# A nanobody against a DUF2442 domain protein

Our target is a DUF2442 domain-containing protein from Bacteroidota.

Target sequence: MSVSNDIAIQNAAYLDGYRISILFNNGKNKIVDFSPFVTNNNKAALSKYKILSNFKKFEIGEGNIVWGKNWDLIFPVYELYQGKIKN

Starting nanobody, numbered sequentially like the target: QVQLQESGGGLVQSGGSLRLSCAASRNISDFVLMGWYRQAPGNQRELVASILYRGSTRYVDSVKGRFTISRDIAENTVYLQMNSLNPEDTAVYYCKGETFVGWDLDIYWGKGTQVTVSS

In silico complex, binder last:
């Protein structure tokens, strides 16, 4: 079987506030509000992403949401999706 | 409690090579991100290279083509191969690990290893 069994983010689009619309590789869609992550975390590395212009500069890295020039901040897909892992 | 321990630093002539190792006290597959940072006296600690849990790597421009981050999951170790070293690479090099469970980010640092590049 050559089908990947790992859930991954296929596409992500900024909506408003700290909300991102996410398409998973299994075809499901989800609107995720990242405000609990951004506002409730006391790590210095997250403080700059409270600024919306920085928050909006996310990318998809290995099927996860990543921030920073060199992906120095990652929000792993397994914390966004509770779906069954095939195989 | 997670511990990261660096080794492999030392004195090397310009143009030389070193390989740094970062041994973790827990399974490195548990880290969503691992990376190498460096800090020269009087400067801020800066990112050098990072590796995501699925294996993708990133580098700052100043080290691209010269440094390679890698890992050995069986040995619980992350490496930084440093080639074509120059005096501007002189710094304390730190290993960083990040865990992420239940929307909670935890950040761990090693104690650092000195790299000194002589002209």
């Amino acid at each position: 079987m050559s089908v990947s069994n790992d859930i991954a983010i296929q596409n992500a689009a900024y909506l408003d506030g700290y909300r991102i619309s996410i398409l998973f590789n299994n075809g499901k869609n989800k609107i995720v509000d990242f405000s609990p992550f951004v506002t409730n975390n006391n790590k210095a590395a997250l403080s700059k992403y409270k600024i919306l212009s920085n928050f909006k500069k996310f990318e998809i890295g290995e099927g996860n949401i990543v921030w920073g020039k060199n992906w120095d901040l990652i929000f792993p897909v397994y914390e966004l999706y509770q779906g069954k892992i095939k195989n | 409690q997670v511990q990261l321990q660096e080794s492999g630093g030392g004195l090397v002539q310009s143009g030389g090579s070193l390989r740094l190792s970062c041994a973790a006290s827990r399974n490195i597959s548990d880290f969503v991100l691992m990376g190498w940072y460096r800090q020269a006296p009087g400067n801020q600690r800066e990112l050098v290279a990072s590796i995501l849990y699925r294996g993708s790597t990133r580098y700052v421009d100043s080290v691209k083509g010269r440094f390679t981050i890698s890992r050995d999951i069986a040995e619980n170790t992350v490496y930084l191969q440093m080639n074509s070293l120059n005096p501007e690479d002189t710094a304390v090099y730190y290993c960083k690990g990040e865990t992420f469970v239940g929307w909670d980010l935890d950040i761990y640092w090693g104690k650092g290893t000195q790299v000194t590049v002589s002209s």

Every structure and outcome here is computed, so effects on binding are informed guesses rather than measurements.

## Trial 1: Leu52 to Pro, Arg54 to Phe, Leu105 to Ile

Our template, the best design so far, is the starting nanobody. Its CDR2 residues Leu52 and Arg54 both touch the target's Glu62, with Leu52 also reaching Gly61 and Trp71. In CDR3, Leu105 rests on the target's Leu46 and Leu73.

Adding these replacements should make binding far weaker. No reliable complex emerges. Proline may distort CDR2, but we cannot separate the effects.

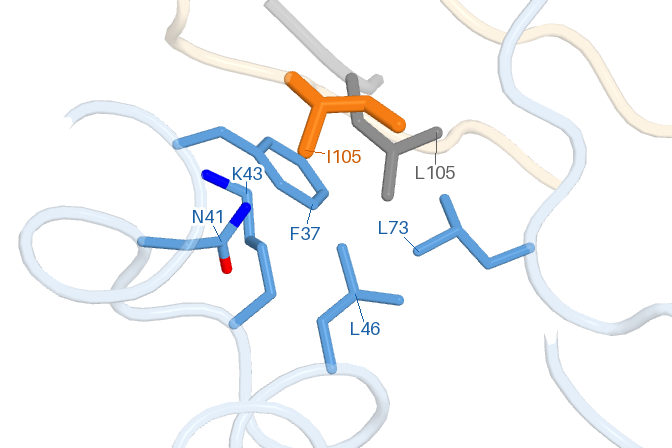
Leu105 to Ile near the target's Leu46 and Leu73, with the old side chain gray, the new one orange and target residues blue. In every panel, a dashed line is a polar contact in that particular model; only those that persist from model to model count as bonds in the text.

## Trial 2: Gly55 to Arg, Ser56 to Lys

Both CDR2 residues hydrogen-bond to the target's Glu62 through their backbones, and Ser56 uses its hydroxyl too.

With this pair, the binder is predicted to bind much less readily, and its placement is uncertain. Positive charge beside a glutamate sounds attractive, but the turn may need glycine's flexibility.

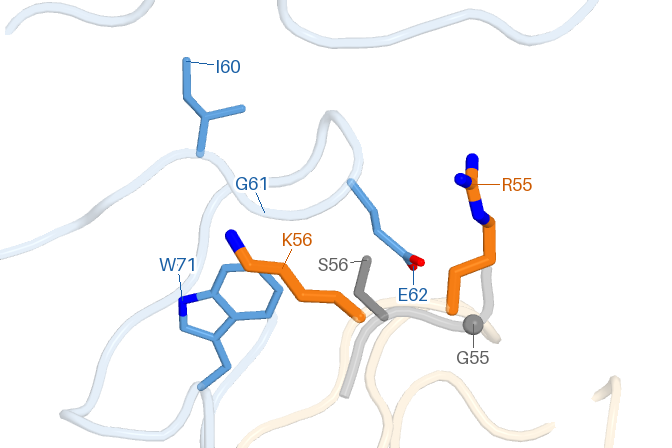
Gly55 to Arg and Ser56 to Lys, overlaid on the template's pose near the target's Glu62 and Trp71.

## Trial 3: Ser56 to Arg, Gly102 to Met

Ser56 touches the target's Glu62 and Trp71, while in CDR3 the Gly102 backbone bonds to the target's Glu79.

According to the prediction, this variant binds about as well as the template. Arg56 keeps the packing without the hydrogen bonds, and Met102 keeps the backbone bond. Position 56 apparently tolerates a long cation, which casts more suspicion on Arg55 earlier. The template stays.

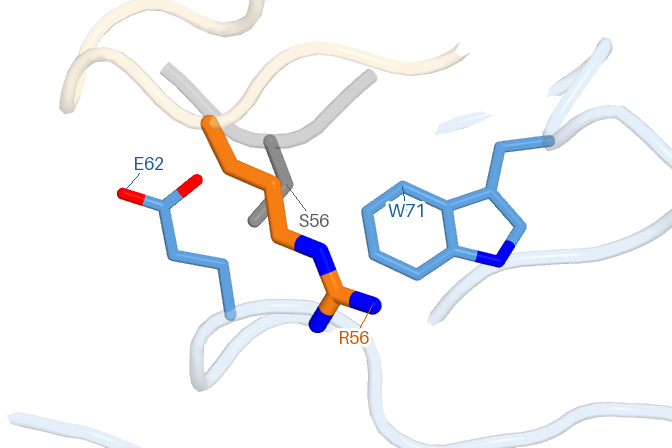
Ser56 to Arg beside the target's Glu62 and Trp71.

## Trial 4: Tyr59 to Thr, Phe100 to Tyr, Trp103 to Glu

Tyr59 in CDR2 only grazes the target's Asn70. In CDR3, Phe100 and Trp103 share the target's Phe37, Phe75 and Glu79.

The resulting complex is likely looser. Thr59 remains peripheral, and Tyr100 bonds to the target's Ile74 backbone but leaves Glu79. Glu103 abandons the aromatic patch for the target's Lys84, so losing the tryptophan's broad surface is a plausible cost.

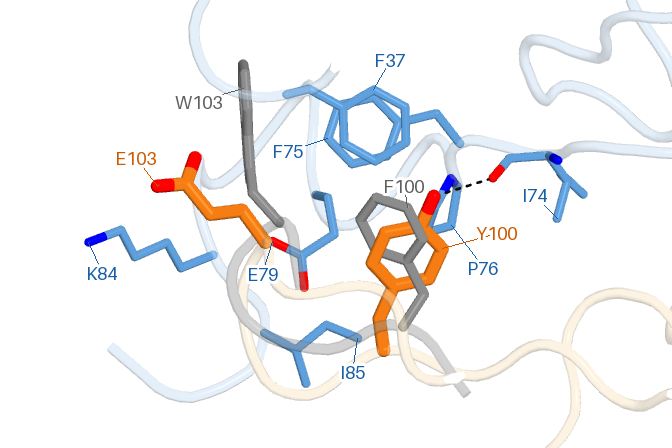
Phe100 to Tyr and Trp103 to Glu among the target's Phe37, Phe75, Glu79 and Lys84.

## Trial 5: Arg58 to Ala, Leu105 to Glu

Arg58 in CDR2 lies against the target's Asn70 and Trp71, and Leu105 against its Leu46 and Leu73.

These replacements should weaken binding greatly. The prediction offers no dependable arrangement. Alanine presumably gives up packing, while glutamate brings a charge to an oily surface.

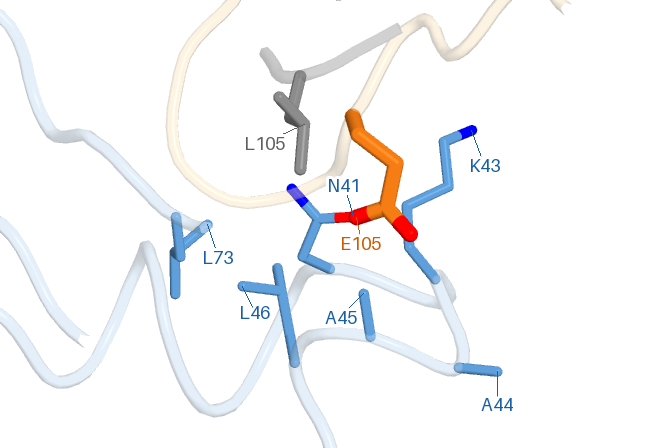
Leu105 to Glu, overlaid on the template's pose near the target's Leu46 and Leu73.

## Trial 6: Arg54 to Ala, Phe100 to Lys

Arg54 contacts the target's Glu62, and Phe100 covers its Phe37, Phe75, Pro76 and Glu79.

The binder is now expected to bind far less readily, again without a convincing complex. Burying lysine's charge on that largely nonpolar patch is probably costly, though Ala54 may contribute.

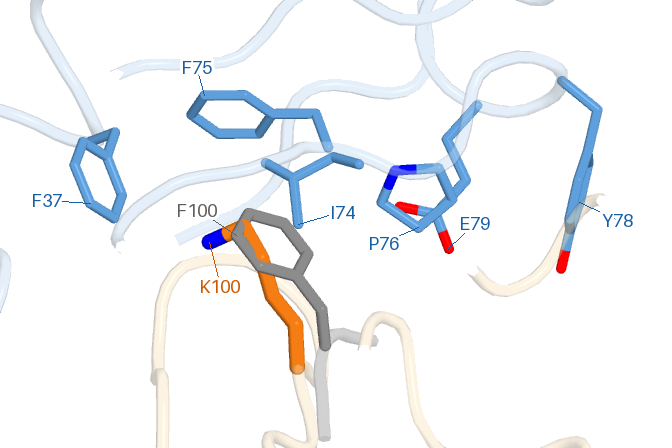
Phe100 to Lys near the target's Phe37, Phe75 and Pro76.

## Trial 7: Leu52 to Ile, Phe100 to Tyr, Leu105 to Tyr

Leu52 sits by the target's Trp71, Phe100 by its Phe37 and Phe75, and Leu105 by its Leu46 and Leu73.

The prediction has this variant binding worse than the template. Ile52 reaches the target's Ile74, Tyr105 keeps leucine's partners, and Tyr100 again trades Glu79 for the Ile74 backbone. Some CDR2 hydrogen bonds disappear. Both Tyr100 variants fall behind, so its hydroxyl may be unwelcome, but neither isolates it.

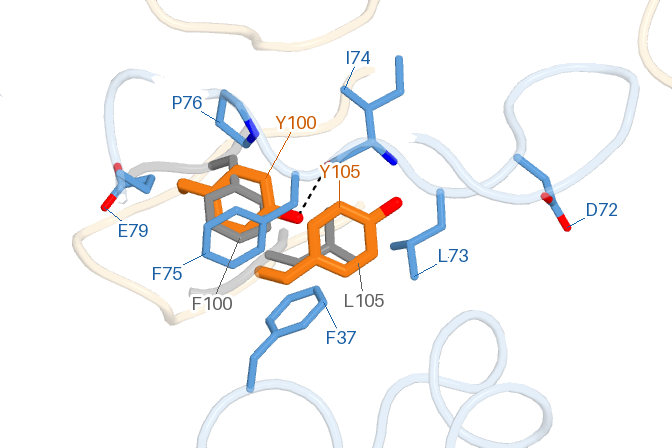
Phe100 to Tyr and Leu105 to Tyr around the target's Phe37, Leu73, Ile74 and Phe75.

## Trial 8: Leu33 to Arg, Leu52 to Phe

Leu33 in CDR1 touches the target's Asp72 and Ile74, and Leu52 touches its Gly61, Glu62 and Trp71.

This complex is likely tighter, and the variant becomes our template. Arg33 hydrogen-bonds to the backbone of the target's Trp71 and Asp72, while Phe52 lies against Trp71 and Ile74. Arginine suits exposed carbonyls and a ring suits nonpolar neighbors, which together may outweigh the hydrogen bonds lost from CDR2.

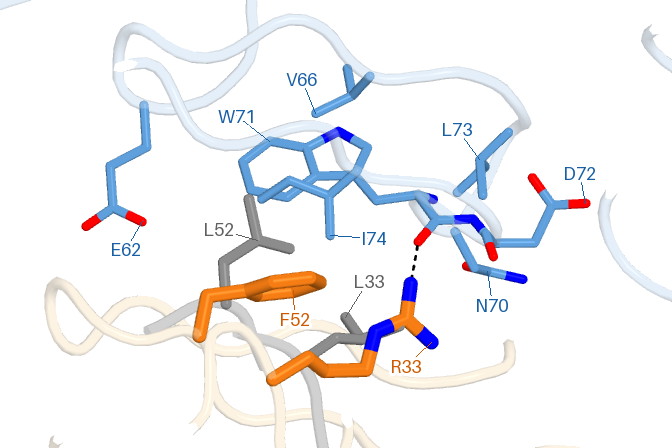
Leu33 to Arg and Leu52 to Phe beside the target's Trp71, Asp72 and Ile74.

## Trial 9: Tyr53 to Ser, Phe100 to Asn, Val101 to His

Tyr53 in CDR2 now bonds to the target's Asn64 and leans on its Pro76 and Tyr78. Phe100 covers the target's Phe37, Phe75 and Pro76, while Val101 brushes Glu79.

Making these replacements should leave binding far weaker. No trustworthy placement is found, perhaps because small polar side chains cannot cover what the rings did.

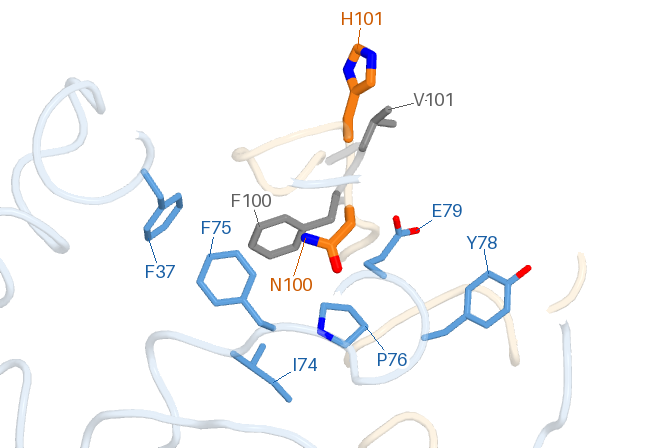
Phe100 to Asn and Val101 to His near the target's Phe37, Pro76 and Glu79.

## Trial 10: Phe52 to Asn, Phe100 to Leu

Phe52 meets the target's Trp71 and Ile74, and Phe100 meets its Phe37, Phe75 and Pro76.

Carrying this pair, the binder is predicted to bind much less readily, with no settled position. Leucine at least stays nonpolar, making Asn52 the likelier culprit.

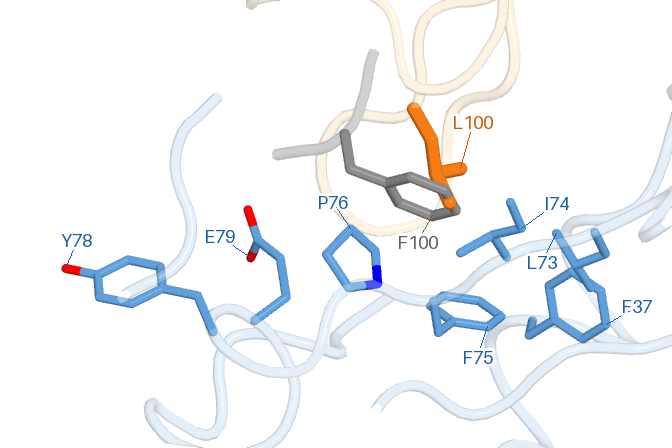
Phe100 to Leu near the target's Phe37, Phe75 and Pro76.

## Trial 11: Val101 to Leu, Gly102 to Asp

Both CDR3 residues face the target's Glu79, Val101 loosely and Gly102 through a backbone hydrogen bond.

According to the prediction, this variant binds better, so we carry both replacements forward. Leu101 remains marginal. Asp102 keeps the backbone bond and forms a salt bridge with the target's Lys84, which may outweigh repulsion from nearby Glu79.

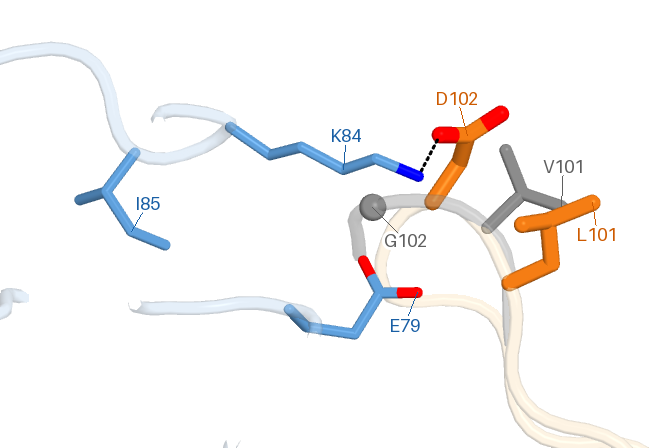
Val101 to Leu and Gly102 to Asp near the target's Glu79 and Lys84.

## Trial 12: Phe52 to Ser, Tyr53 to Met, Arg58 to Glu

In CDR2, Phe52 and Arg58 both lean on the target's Trp71, and Tyr53 spans its Asn64, Pro76 and Tyr78.

The complex is likely far looser, and its geometry is unresolved. Ring packing is presumably lost, and Glu58 adds negative charge near an already acidic stretch of the target.

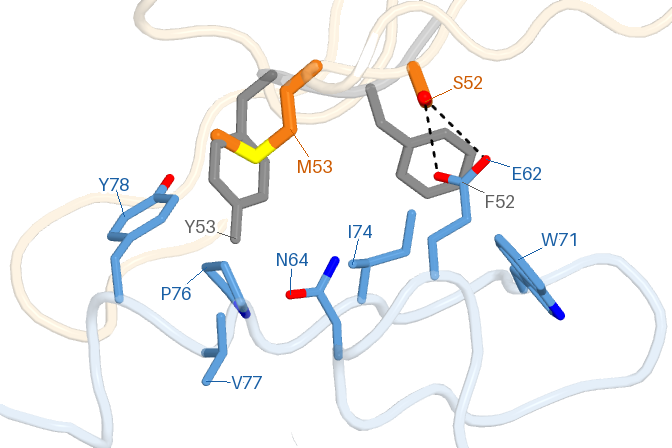
Phe52 to Ser and Tyr53 to Met near the target's Asn64, Trp71 and Pro76.

## Trial 13: Phe100 to Ile, Asp104 to His

Phe100 occupies its patch around the target's Phe37 and Phe75, and Asp104 in CDR3 pairs with the target's Lys43.

These replacements should make little difference to binding, and the template stays. Ile100 keeps most contacts, though not Phe75. His104 loses the salt bridge, while hydrogen bonds appear elsewhere. Position 100 seems to need nonpolar bulk more than a ring.

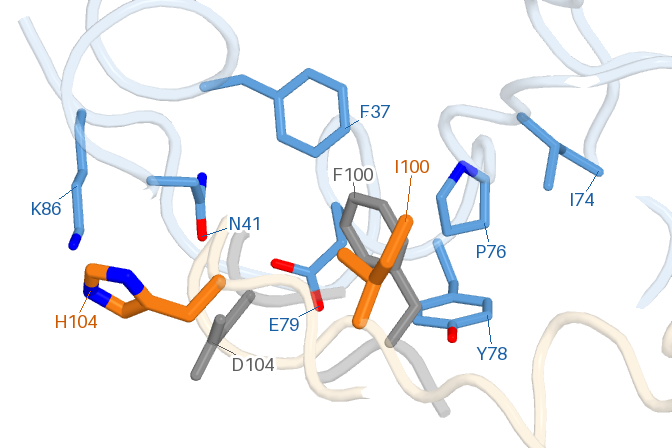
Phe100 to Ile and Asp104 to His near the target's Phe37, Asn41 and Pro76.

## Trial 14: Arg54 to Tyr, Glu98 to Met, Leu105 to Phe

In this template, Arg54 reaches the target's Asp6 and Ile7. Glu98 in CDR3 skims the target's Asp72 and Ile74, and the Leu105 backbone bonds to its Lys43.

The binder is now predicted to bind more readily, giving us a new template with a shifted pose. Tyr54 hydrogen-bonds to the target's Glu62 and rests on Val3 and Asn64. Phe105 nestles among the target's Phe37, Leu46, Leu73 and Phe75. Filling that hollow probably helps, as might Met98, which makes little contact but removes a charge near Asp72.

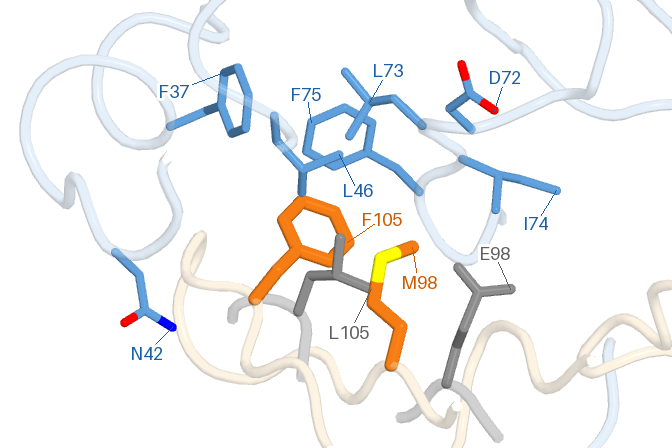
Glu98 to Met and Leu105 to Phe near the target's Phe37, Leu46, Asp72 and Leu73.

## Trial 15: Asp104 to Leu, Phe105 to Ser, Ile107 to Val

Within CDR3, Asp104 now just skirts the target's Asn40 to Asn42, Phe105 fills the hollow, and Ile107 touches the target's Lys43.

The prediction puts binding far below the template's and yields no credible complex. Serine would leave the hollow empty, the most plausible cause.

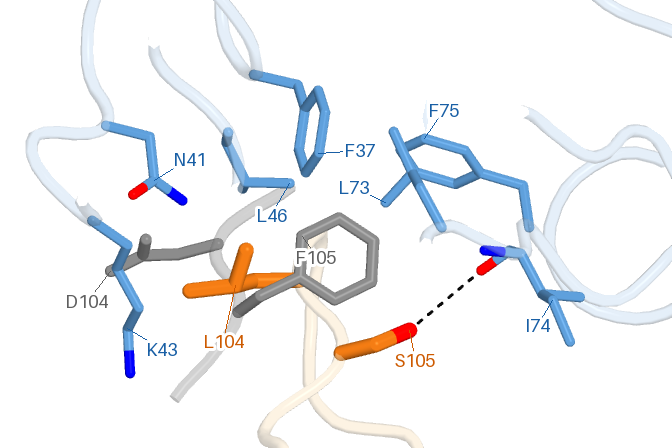
Asp104 to Leu and Phe105 to Ser near the target's Phe37, Asn41 and Leu46.

## Trial 16: Tyr54 to Asn, Phe105 to Asn

Tyr54 lies on the target's Val3, Glu62 and Asn64, and Phe105 sits among its Phe37, Leu46, Leu73 and Phe75.

This complex is likely far looser. Asn54 scarcely reaches the target, and Asn105 makes only a backbone bond to the target's Lys43. That supports a role for the rings, without telling us which matters more.

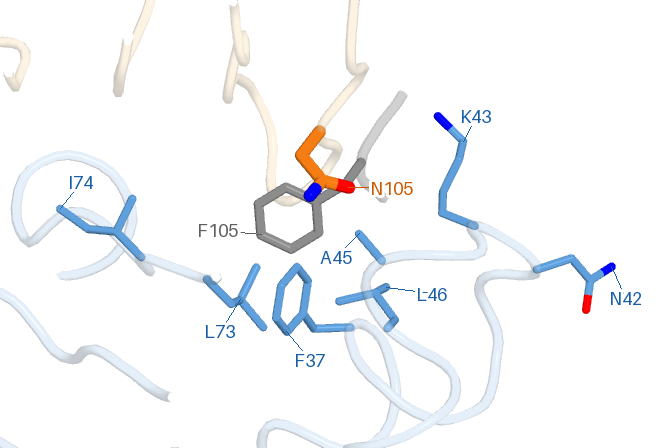
Phe105 to Asn near the target's Phe37, Lys43, Leu46 and Leu73.

## What this target wants

The best design comes from trial 14. It carries Arg33, Phe52, Tyr54, Met98, Leu101, Asp102 and Phe105, and is predicted to bind far better than the start, with a confidently modelled interface.

Its sequence: QVQLQESGGGLVQSGGSLRLSCAASRNISDFVRMGWYRQAPGNQRELVASIFYYGSTRYVDSVKGRFTISRDIAENTVYLQMNSLNPEDTAVYYCKGMTFLDWDFDIYWGKGTQVTVSS

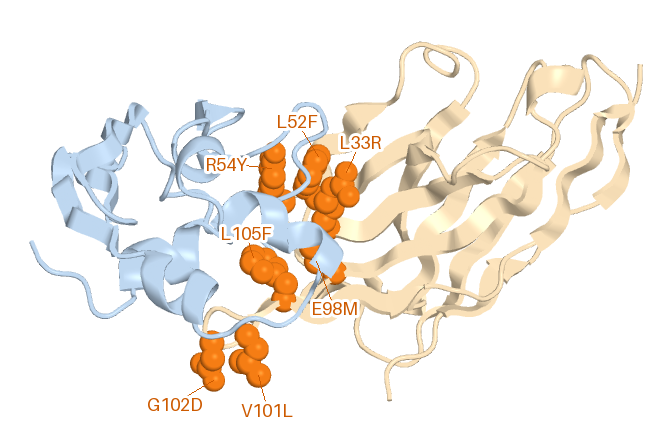
The whole final complex, target pale blue and binder pale orange, with side chains that differ from the start as orange spheres.

The predictions favor large nonpolar side chains in the binder's CDR3: Phe100, Trp103 and Phe105 surround the target's Phe37 and Phe75, with isoleucine apparently tolerated at 100. In CDR2, they favor Phe52 and Arg58 against the target's Trp71, and tyrosines at 53 and 54 that both pack and hydrogen-bond around its Asn64 and Glu62.

Polar contacts complete the interface. The binder's Arg33 bonds to the target's Asn70 and Trp71 backbone, Ser56 to its Glu62, and Asp106 pairs with its Lys43. The binder's Asp102 now bonds through its backbone to the target's Asn40, so the earlier salt bridge may be dispensable.

The predictions disfavor small polar or charged residues at binder positions 52, 100, 103 and 105, and suggest keeping Gly55. Since replacements always come in groups, these preferences remain inferences.